# Fitting a nanobody to a DUF211 domain

A protein surface that mixes oily and charged groups poses a problem for any binder. Covering hydrocarbon is favorable, but stripping water from a polar group costs energy unless a new partner takes its place. The target here, a DUF211 domain-containing protein from Thermoprotei, presents such a mixture, with proline, isoleucine and tyrosine lying among lysines and acidic residues.

Target sequence: MNTFKYRTWYLDNDLQVRGWVPSNSDIGVTKLTLDVLKPREISITDLALALGEIKGINNVEIYVTEVDAKTETLKITISGWNIPPEEIEELINKYGSIRSIDAVVVSRKRQ

Starting nanobody sequence: QWQLVESGGGLVQAGGSLRLSCTASGFTVSSYIMGWYRQTAGNEREWVAFIFFTGSTDYADSVKGRFTISRDNAKNTVYLQMNSLKPEDTAVYYCAAIEFSGGITYHWGQGTPVTVSS

The predicted pose of the binder on its target:
Amino acid sequence: MNTFKYRTWYLDNDLQVRGWVPSNSDIGVTKLTLDVLKPREISITDLALALGEIKGINNVEIYVTEVDAKTETLKITISGWNIPPEEIEELINKYGSIRSIDAVVVSRKRQ
Amino acid sequence: QWQLVESGGGLVQAGGSLRLSCTASGFTVSSYIMGWYRQTAGNEREWVAFIFFTGSTDYADSVKGRFTISRDNAKNTVYLQMNSLKPEDTAVYYCAAIEFSGGITYHWGQGTPVTVSS
Repeated sequence: MNTFKYRTWYLDNDLQVRGWVPSNSDIGVTKLTLDVLKPREISITDLALALGEIKGINNVEIYVTEVDAKTETLKITISGWNIPPEEIEELINKYGSIRSIDAVVVSRKRQ
Repeated sequence: QWQLVESGGGLVQAGGSLRLSCTASGFTVSSYIMGWYRQTAGNEREWVAFIFFTGSTDYADSVKGRFTISRDNAKNTVYLQMNSLKPEDTAVYYCAAIEFSGGITYHWGQGTPVTVSS
């Protein structure tokens, strides 16, 4: 393996990574919508409160959209400024199984 | 290998108390939703209580105020304190861990029987 092989976006070696690095956090994720499956007995209140503690989140909406004998389907909409999708997904996966990320909104901060 | 071993079941008089234990191996109880379920013959398992990785708890209406779920992270163990027991609490009690990677997976113990006599 070449120790100096160029890699975009995750290598720290030979080649400068040049490109689309936003300056001063001008662009951020402002909304996520997720489809999540959970056991019926797991309350969504703890999930909503825990999501609301994540830095950048301003609003958390959780709707039960479908109910089966053993499970419920959730539509989770999270909004704010520069919200962290990976951290949000990790937290949601402690309460239910993410079936899809249905929407992502990215916005530019006005100067 | 995720394993759960329940203990502490037995025969108890109505109005009495019993403490169930569930010792886990292969995973850390504080990282998952842990729960207790119970089952009578001919019926599906009924949810009793959850303890979340945050330490928050939730209970079925039929046991609220009488049962308390707790955990000891140092012993990797979850407890169910059952007070004011009634004959209708008679069941086999199962410990569960719920995993959400790739869908919903329940990890069950072998169960511990509880009999409440009148």

Residues are numbered sequentially along each chain, not by an antibody scheme. The 118-residue binder meets the target with its three variable loops, CDR1 to CDR3, and part of its framework. Each new design is made from the best one so far, called the working design, and compared with it. All structures and binding effects described here come from computation rather than measurement.

## Phe53 to Arg

With Phe53 changed to Arg, the predicted interaction is severely undermined. In CDR2, the phenylalanine rests against the target's helical residues Lys94 and Tyr95. The arginine variant cannot be placed reliably, so its contacts are unknown, but a positive charge may be unwelcome beside that lysine. Phe53 stays.

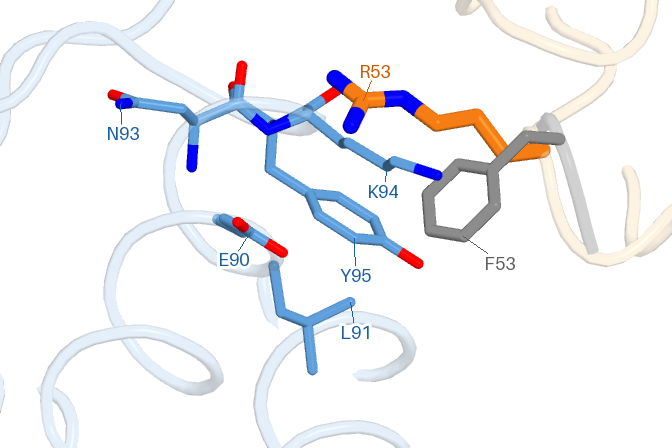
Phe53 (gray) to Arg (orange), with the variant laid onto the earlier pose and target residues including Lys94 and Tyr95 in blue. Only one of the repeated predictions is pictured each time, with dashes for its possible hydrogen bonds; the text counts only contacts that most of the models share.

## Ile98 to Trp

The mutation of Ile98 to Trp is classed by prediction as affinity-reducing. This CDR3 isoleucine touches the target's Pro39, while tryptophan reaches both Pro39 and Ile42. The wider contact does not explain the loss, although the bulky indole may be hard to accommodate. The mutation is dropped.

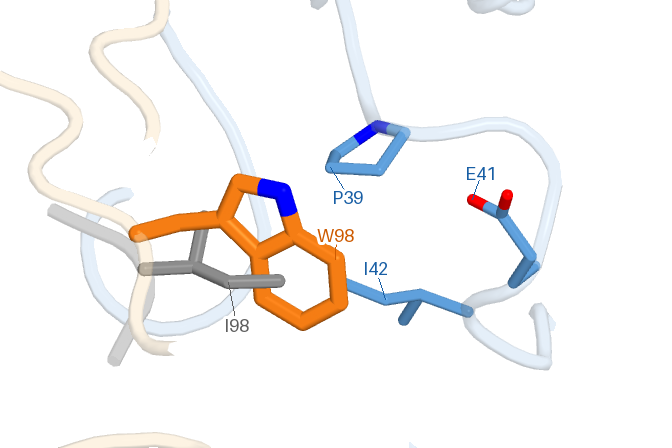
Ile98 to Trp, beside target residues Pro39, Glu41 and Ile42.

## Phe100 to Gln

In brief, the prediction for Phe100 to Gln is far worse. The CDR3 phenyl ring lies among the target's Pro39, Ile42 and the stretch from Asn93 to Ser97. With glutamine, no trustworthy pose emerges. A polar amide is presumably a poor substitute for a ring that covers so much nonpolar surface, and Phe100 is retained.

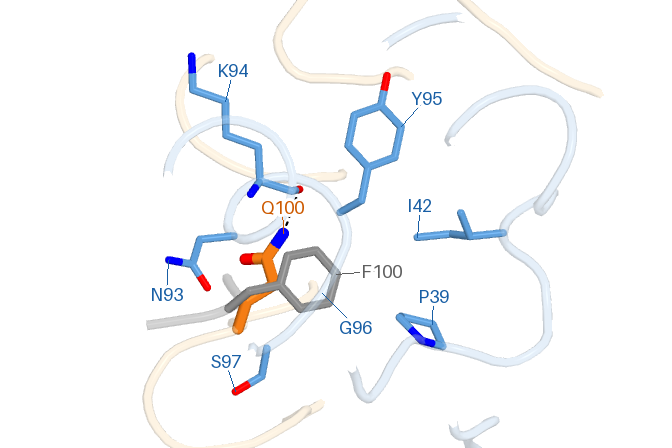
Phe100 to Gln, among target residues Pro39, Ile42 and Asn93 through Ser97.

## Ile104 to Phe

Given Ile104 to Phe, binding is expected to diminish. This CDR3 isoleucine lies along Leu37, Lys38 and Pro39 of a target strand. Phenylalanine keeps those contacts and adds the target's Thr71, while binder Tyr37 and Tyr106 gain hydrogen bonds to target Glu41. However, binder Phe100 loses contact with target Ser97. The larger ring may shift the loop at a cost that outweighs these gains, and Ile104 stays.

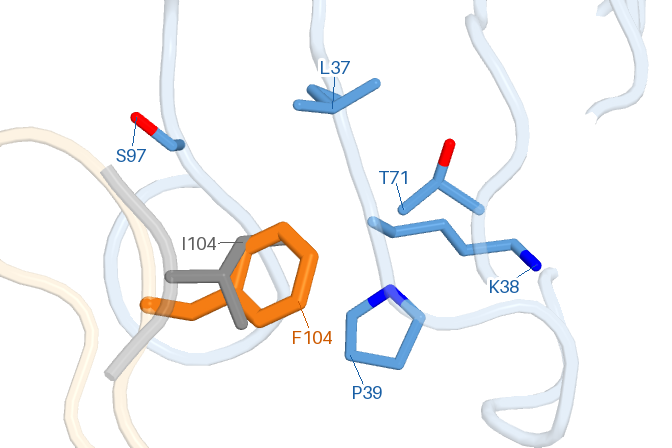
Ile104 to Phe, with target residues Leu37, Lys38, Pro39, Thr71 and Ser97.

## Ser56 to Asn

Predicted binding by the Ser56 to Asn variant resembles that of the working design. Either side chain at this CDR2 position only grazes the target's Asp46, so exchanging one small polar group for another probably alters little. Serine remains.

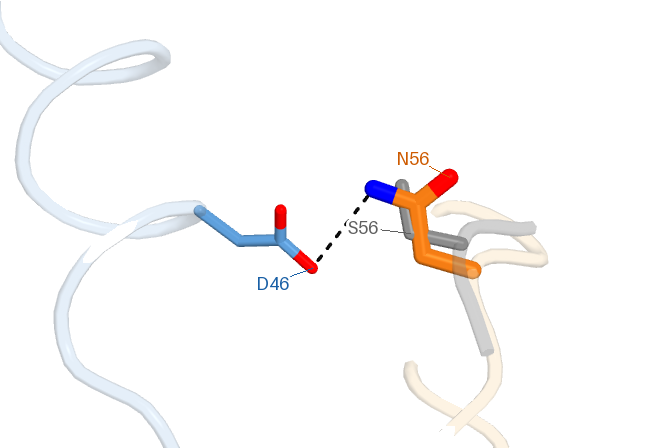
Ser56 to Asn, near target Asp46.

## Phe52 to Tyr

The binder bearing Phe52 to Tyr is predicted to hold the target better than the working design does. The CDR2 phenylalanine contacts the target's Ile42 and Tyr95. Tyrosine keeps Tyr95, trades Ile42 for Asp46, and forms a hydrogen bond to the backbone of Ser43 in a target loop. The likely advantage is that the ring still supplies packing while its hydroxyl finds a polar partner. This variant becomes the working design.

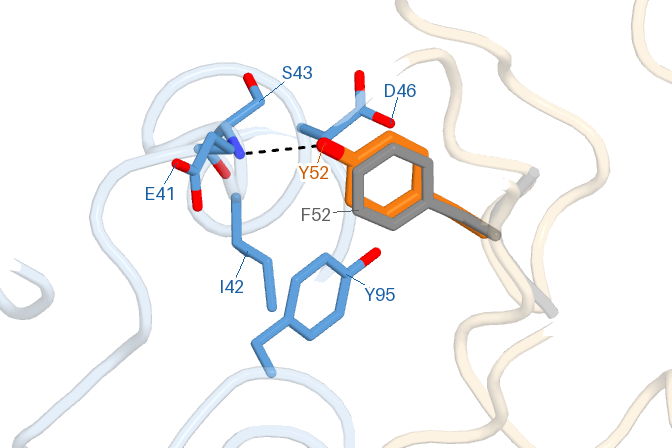
Phe52 to Tyr, with target residues including Ile42, Ser43, Asp46 and Tyr95.

## Ile104 to Ala

Changing Ile104 to Ala undermines the modelled interaction. Alanine gives up the packing against the target's Leu37, Lys38 and Pro39 and merely brushes Ser97. Taken with the phenylalanine result, this suggests that the strand suits a side chain of intermediate size. Isoleucine is kept.

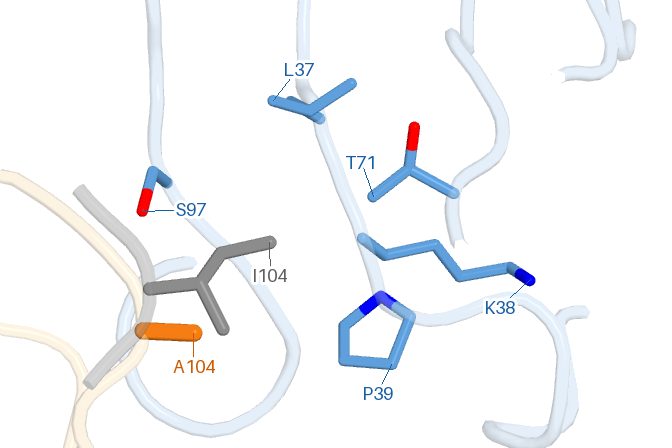
Ile104 to Ala, with target residues including Leu37, Lys38, Pro39 and Ser97.

## Phe100 to Leu

The computed effect of Phe100 to Leu is affinity-reducing. Leucine still meets the target's Pro39, Lys94, Tyr95 and Gly96, but no longer packs against Ile42, Asn93 or Ser97. Its new backbone hydrogen bond to Ser97, and a contact between binder Tyr106 and target Pro39, do not make up the difference. Hydrophobicity alone seems insufficient without the breadth of the ring, so Phe100 stays.

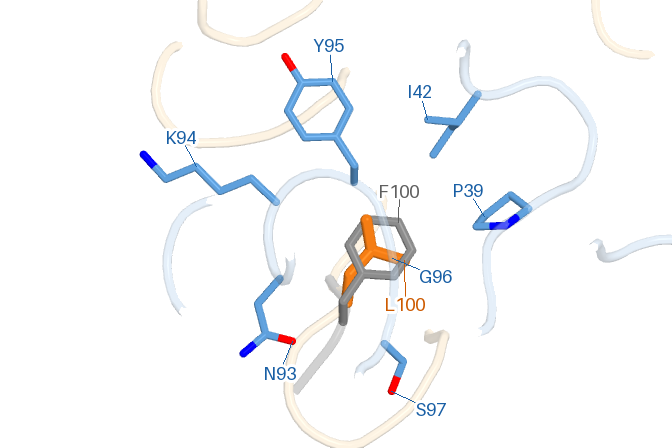
Phe100 to Leu, among target residues Pro39, Ile42 and Asn93 through Ser97.

## Ser56 to His

In a word, the prediction for Ser56 to His is neutral. Like serine and asparagine, histidine scarcely reaches the target's Asp46, as might be expected at a tolerant edge of the interface. The working design is unchanged.

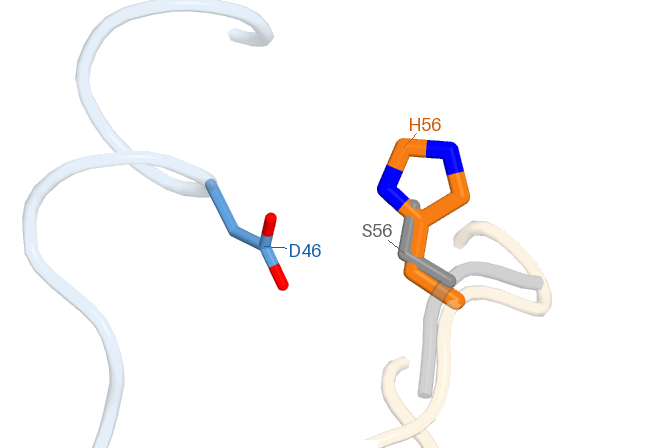
Ser56 to His, near target Asp46.

## Phe53 to Tyr

Given Phe53 to Tyr, expected binding is essentially unaltered. In the working design, the phenylalanine contacts the target's Leu91, Lys94 and Tyr95, and tyrosine keeps the latter two. Unlike the hydroxyl added at binder position 52, this one makes no hydrogen bond to the target, which may be why it brings no gain. It is not adopted.

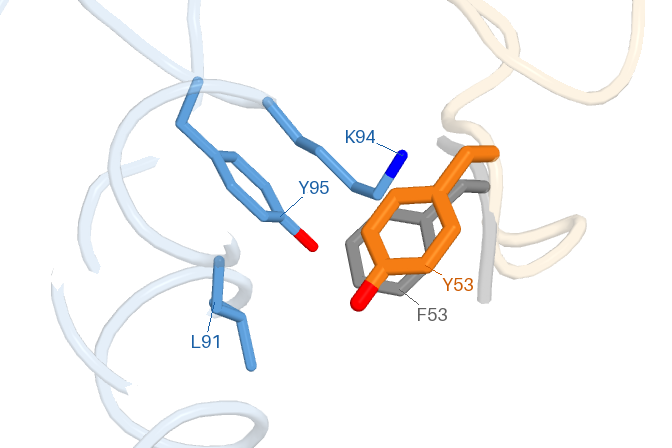
Phe53 to Tyr, beside target residues Leu91, Lys94 and Tyr95.

## Ile33 to Thr and Gly103 to Arg

Modelled binding by the variant with Ile33 to Thr and Gly103 to Arg is close to that of the working design. In CDR1, threonine exchanges packing against the target's Ile42 and Tyr95 for a hydrogen bond to its Lys94 backbone. In CDR3, arginine preserves glycine's backbone hydrogen bond to target Ser97. Binder Ser31, Tyr52 and Ile98 also gain contacts. Gains and losses may cancel, but the two mutations cannot be judged separately, and neither is kept.

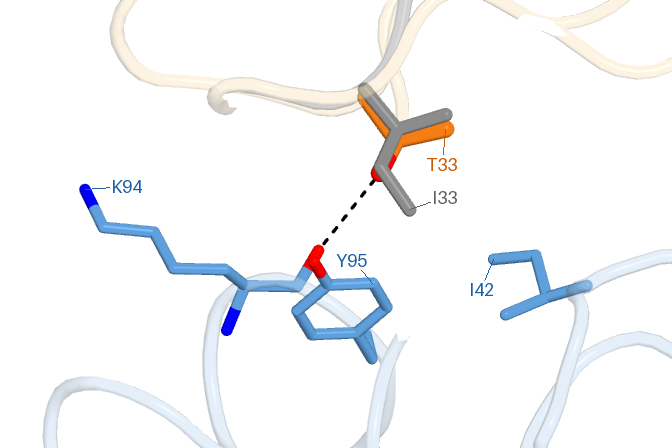
Ile33 to Thr, with target residues Ile42, Lys94 and Tyr95.

## Phe53 to Pro and Ile98 to Leu

The binder bearing Phe53 to Pro and Ile98 to Leu is predicted to grip the target better than the working design does. Of the ring's target partners, Leu91, Lys94 and Tyr95, proline retains only Lys94. Leucine settles against target Ile42, which isoleucine only skims in the working design. Proline may stiffen CDR2, and leucine's branching may fit better, but neither can be credited alone. Both are carried forward.

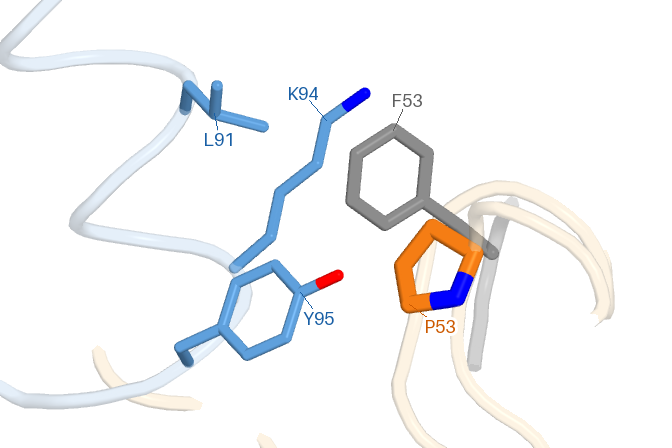
Phe53 to Pro, beside target residues Leu91, Lys94 and Tyr95.

## Asp58 to Asn

Owing to the change of Asp58 to Asn, the computed interaction is reinforced. The CDR2 aspartate sits at the limit of contact with the target's Glu41 and Ser43, whereas asparagine forms a hydrogen bond to the Glu41 backbone. The amide both supplies a donor and removes a negative charge near an acidic residue, and either could help. Asn58 joins the working design.

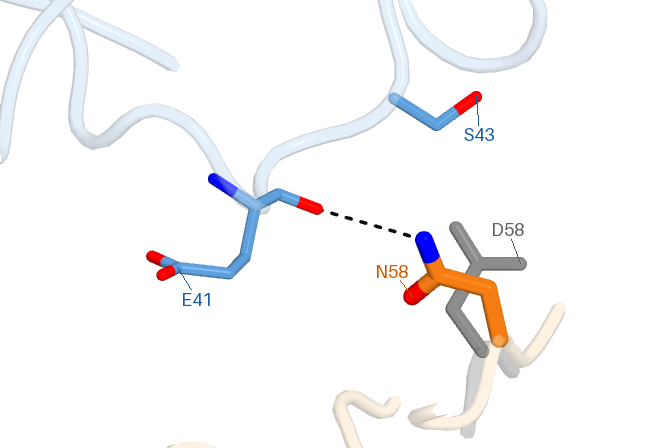
Asp58 to Asn, near target residues Glu41 and Ser43.

## Tyr52 to Phe

Returning Tyr52 to Phe is predicted to be strongly affinity-reducing. The ring again contacts the target's Ile42 and Tyr95, losing the Ser43 hydrogen bond and the packing against Ser43 and Asp46. Other links present in the working design also vanish: the salt bridge from binder Glu44 to target Lys70, and the hydrogen bonds from binder Ser56 and Asn58 to target Asp46 and Glu41, respectively. New CDR3 contacts do not compensate. The hydroxyl appears to support a wider polar network, and Tyr52 stays.

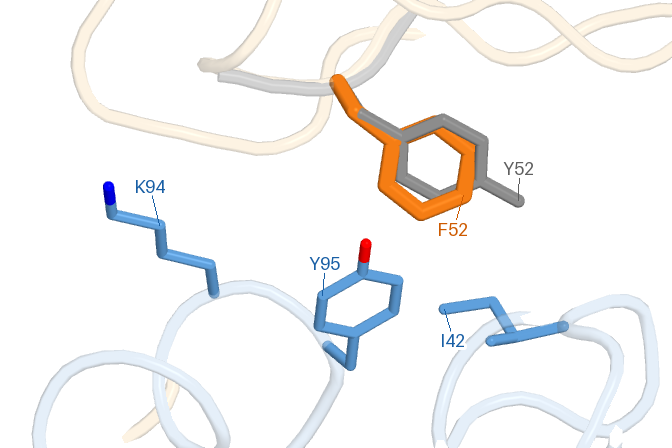
Tyr52 to Phe, with the old binder laid onto the new pose beside target residues Ile42, Lys94 and Tyr95.

## Phe50 to Tyr

One word sums up the prediction for Phe50 to Tyr: neutral. Either ring at this CDR2 position lies against the target's Glu41 and Ile42. Binder Asn58 loses its hydrogen bond to Glu41 without evident penalty, hinting that charge removal accounts for some of that asparagine's benefit. Phe50 is retained.

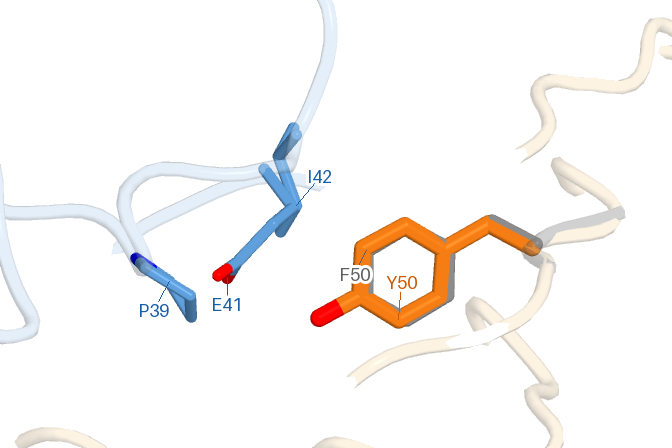
Phe50 to Tyr, with target residues Pro39, Glu41 and Ile42.

## Thr54 to Trp and Gly103 to Leu

Given Thr54 to Trp and Gly103 to Leu, binding is expected to be greatly diminished. The CDR2 threonine hardly meets the target's Ala50 and Tyr95, while tryptophan presses against Lys94 and Tyr95. Leucine keeps the backbone bond to target Ser97. Despite some new contacts elsewhere, binder Tyr52 loses its bond to Ser43, binder Glu44 its salt bridge, and binder Ile33 its contact with Tyr95. Added bulk at either position may displace the binder, and both mutations are discarded.

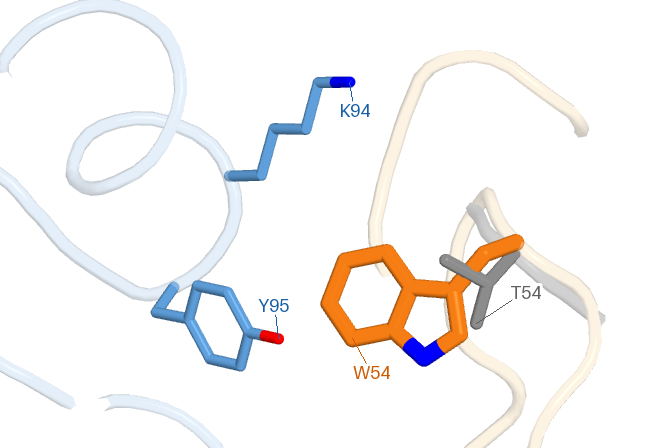
Thr54 to Trp, with the old binder laid onto the new pose beside target residues Lys94 and Tyr95.

## Tyr52 to Pro and Thr54 to Gly

Predicted binding by the variant with Tyr52 to Pro and Thr54 to Gly trails far behind that of the working design. Both new residues only graze target Tyr95. Tyrosine's packing and hydrogen bond are gone, and binder Phe100 loses target Ile42, although binder Leu98 gains Pro39. Losing tyrosine is a plausible cause, but either mutation could also reshape CDR2. Neither is adopted.

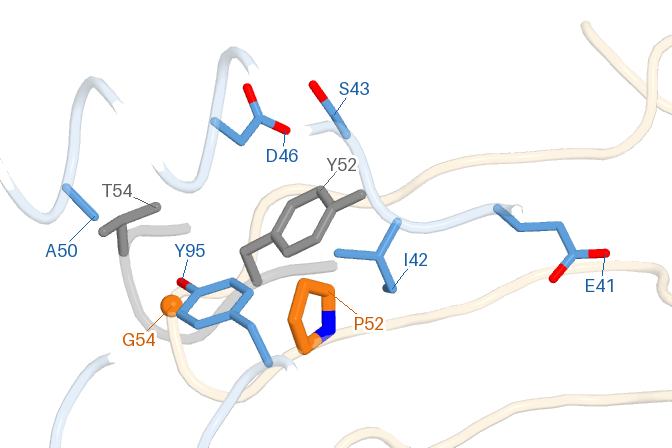
Tyr52 to Pro and Thr54 to Gly, with target residues including Ser43, Asp46, Ala50 and Tyr95.

## Ser31 to Gln and Ile104 to Thr

The binder bearing Ser31 to Gln and Ile104 to Thr is predicted to hold the target about as well as the working design. In CDR1, glutamine turns a glancing contact with target Lys94 into a hydrogen bond. Threonine surrenders the packing along the target strand and only brushes Pro39. The new bond may offset that loss, or threonine's branched shape may be tolerated. Neither mutation is carried forward.

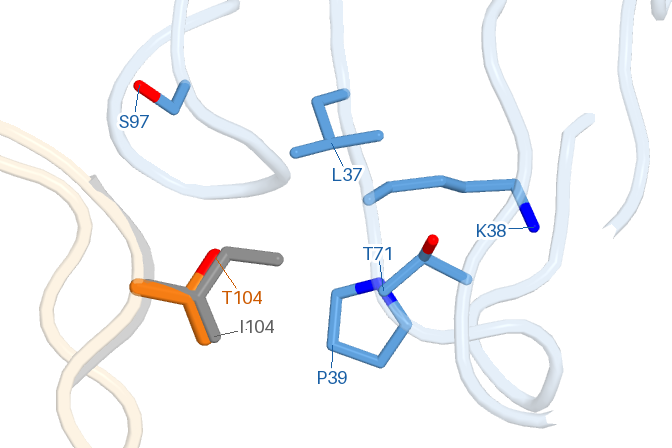
Ile104 to Thr, with target residues including Leu37, Lys38 and Pro39.

## The resulting design

The best design overall combines Phe52 to Tyr, Phe53 to Pro, Asp58 to Asn and Ile98 to Leu. Its predicted binding is far better than that of the starting nanobody, and its interface is modelled with confidence.

Final sequence: QWQLVESGGGLVQAGGSLRLSCTASGFTVSSYIMGWYRQTAGNEREWVAFIYPTGSTNYADSVKGRFTISRDNAKNTVYLQMNSLKPEDTAVYYCAALEFSGGITYHWGQGTPVTVSS

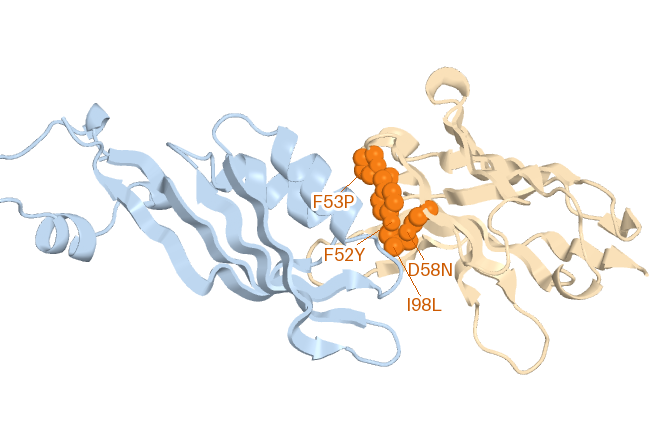
The whole final complex, with the target pale blue, the binder pale orange and the side chains that differ from the start as orange spheres.

## What this target wants from a binder

The predictions favor two aromatic anchors on the binder. Phe100 spans the target's Pro39, Ile42 and Asn93 through Ser97, while Tyr52 combines packing against Asp46 and Tyr95 with a hydrogen bond to the Ser43 backbone. Around them, binder Ile33, Trp47 and Phe50 cover the target's Glu41 and Ile42, and a medium-sized, branched residue at 104 suits the strand from Leu37 to Pro39. Pro53 and Leu98 are favored as a pair.

Among polar groups, a neutral amide is preferred to an acid at binder position 58, near target Glu41. Binder Glu44, Ser56 and the Gly103 backbone supply further links in the final model, though position 56 tolerates substitution in earlier designs. The predictions disfavor arginine at 53, large rings at 98 or 104, alanine at 104, and combined bulk at 54 and 103. Above all, they favor keeping the ring at 100 and the tyrosine hydroxyl at 52.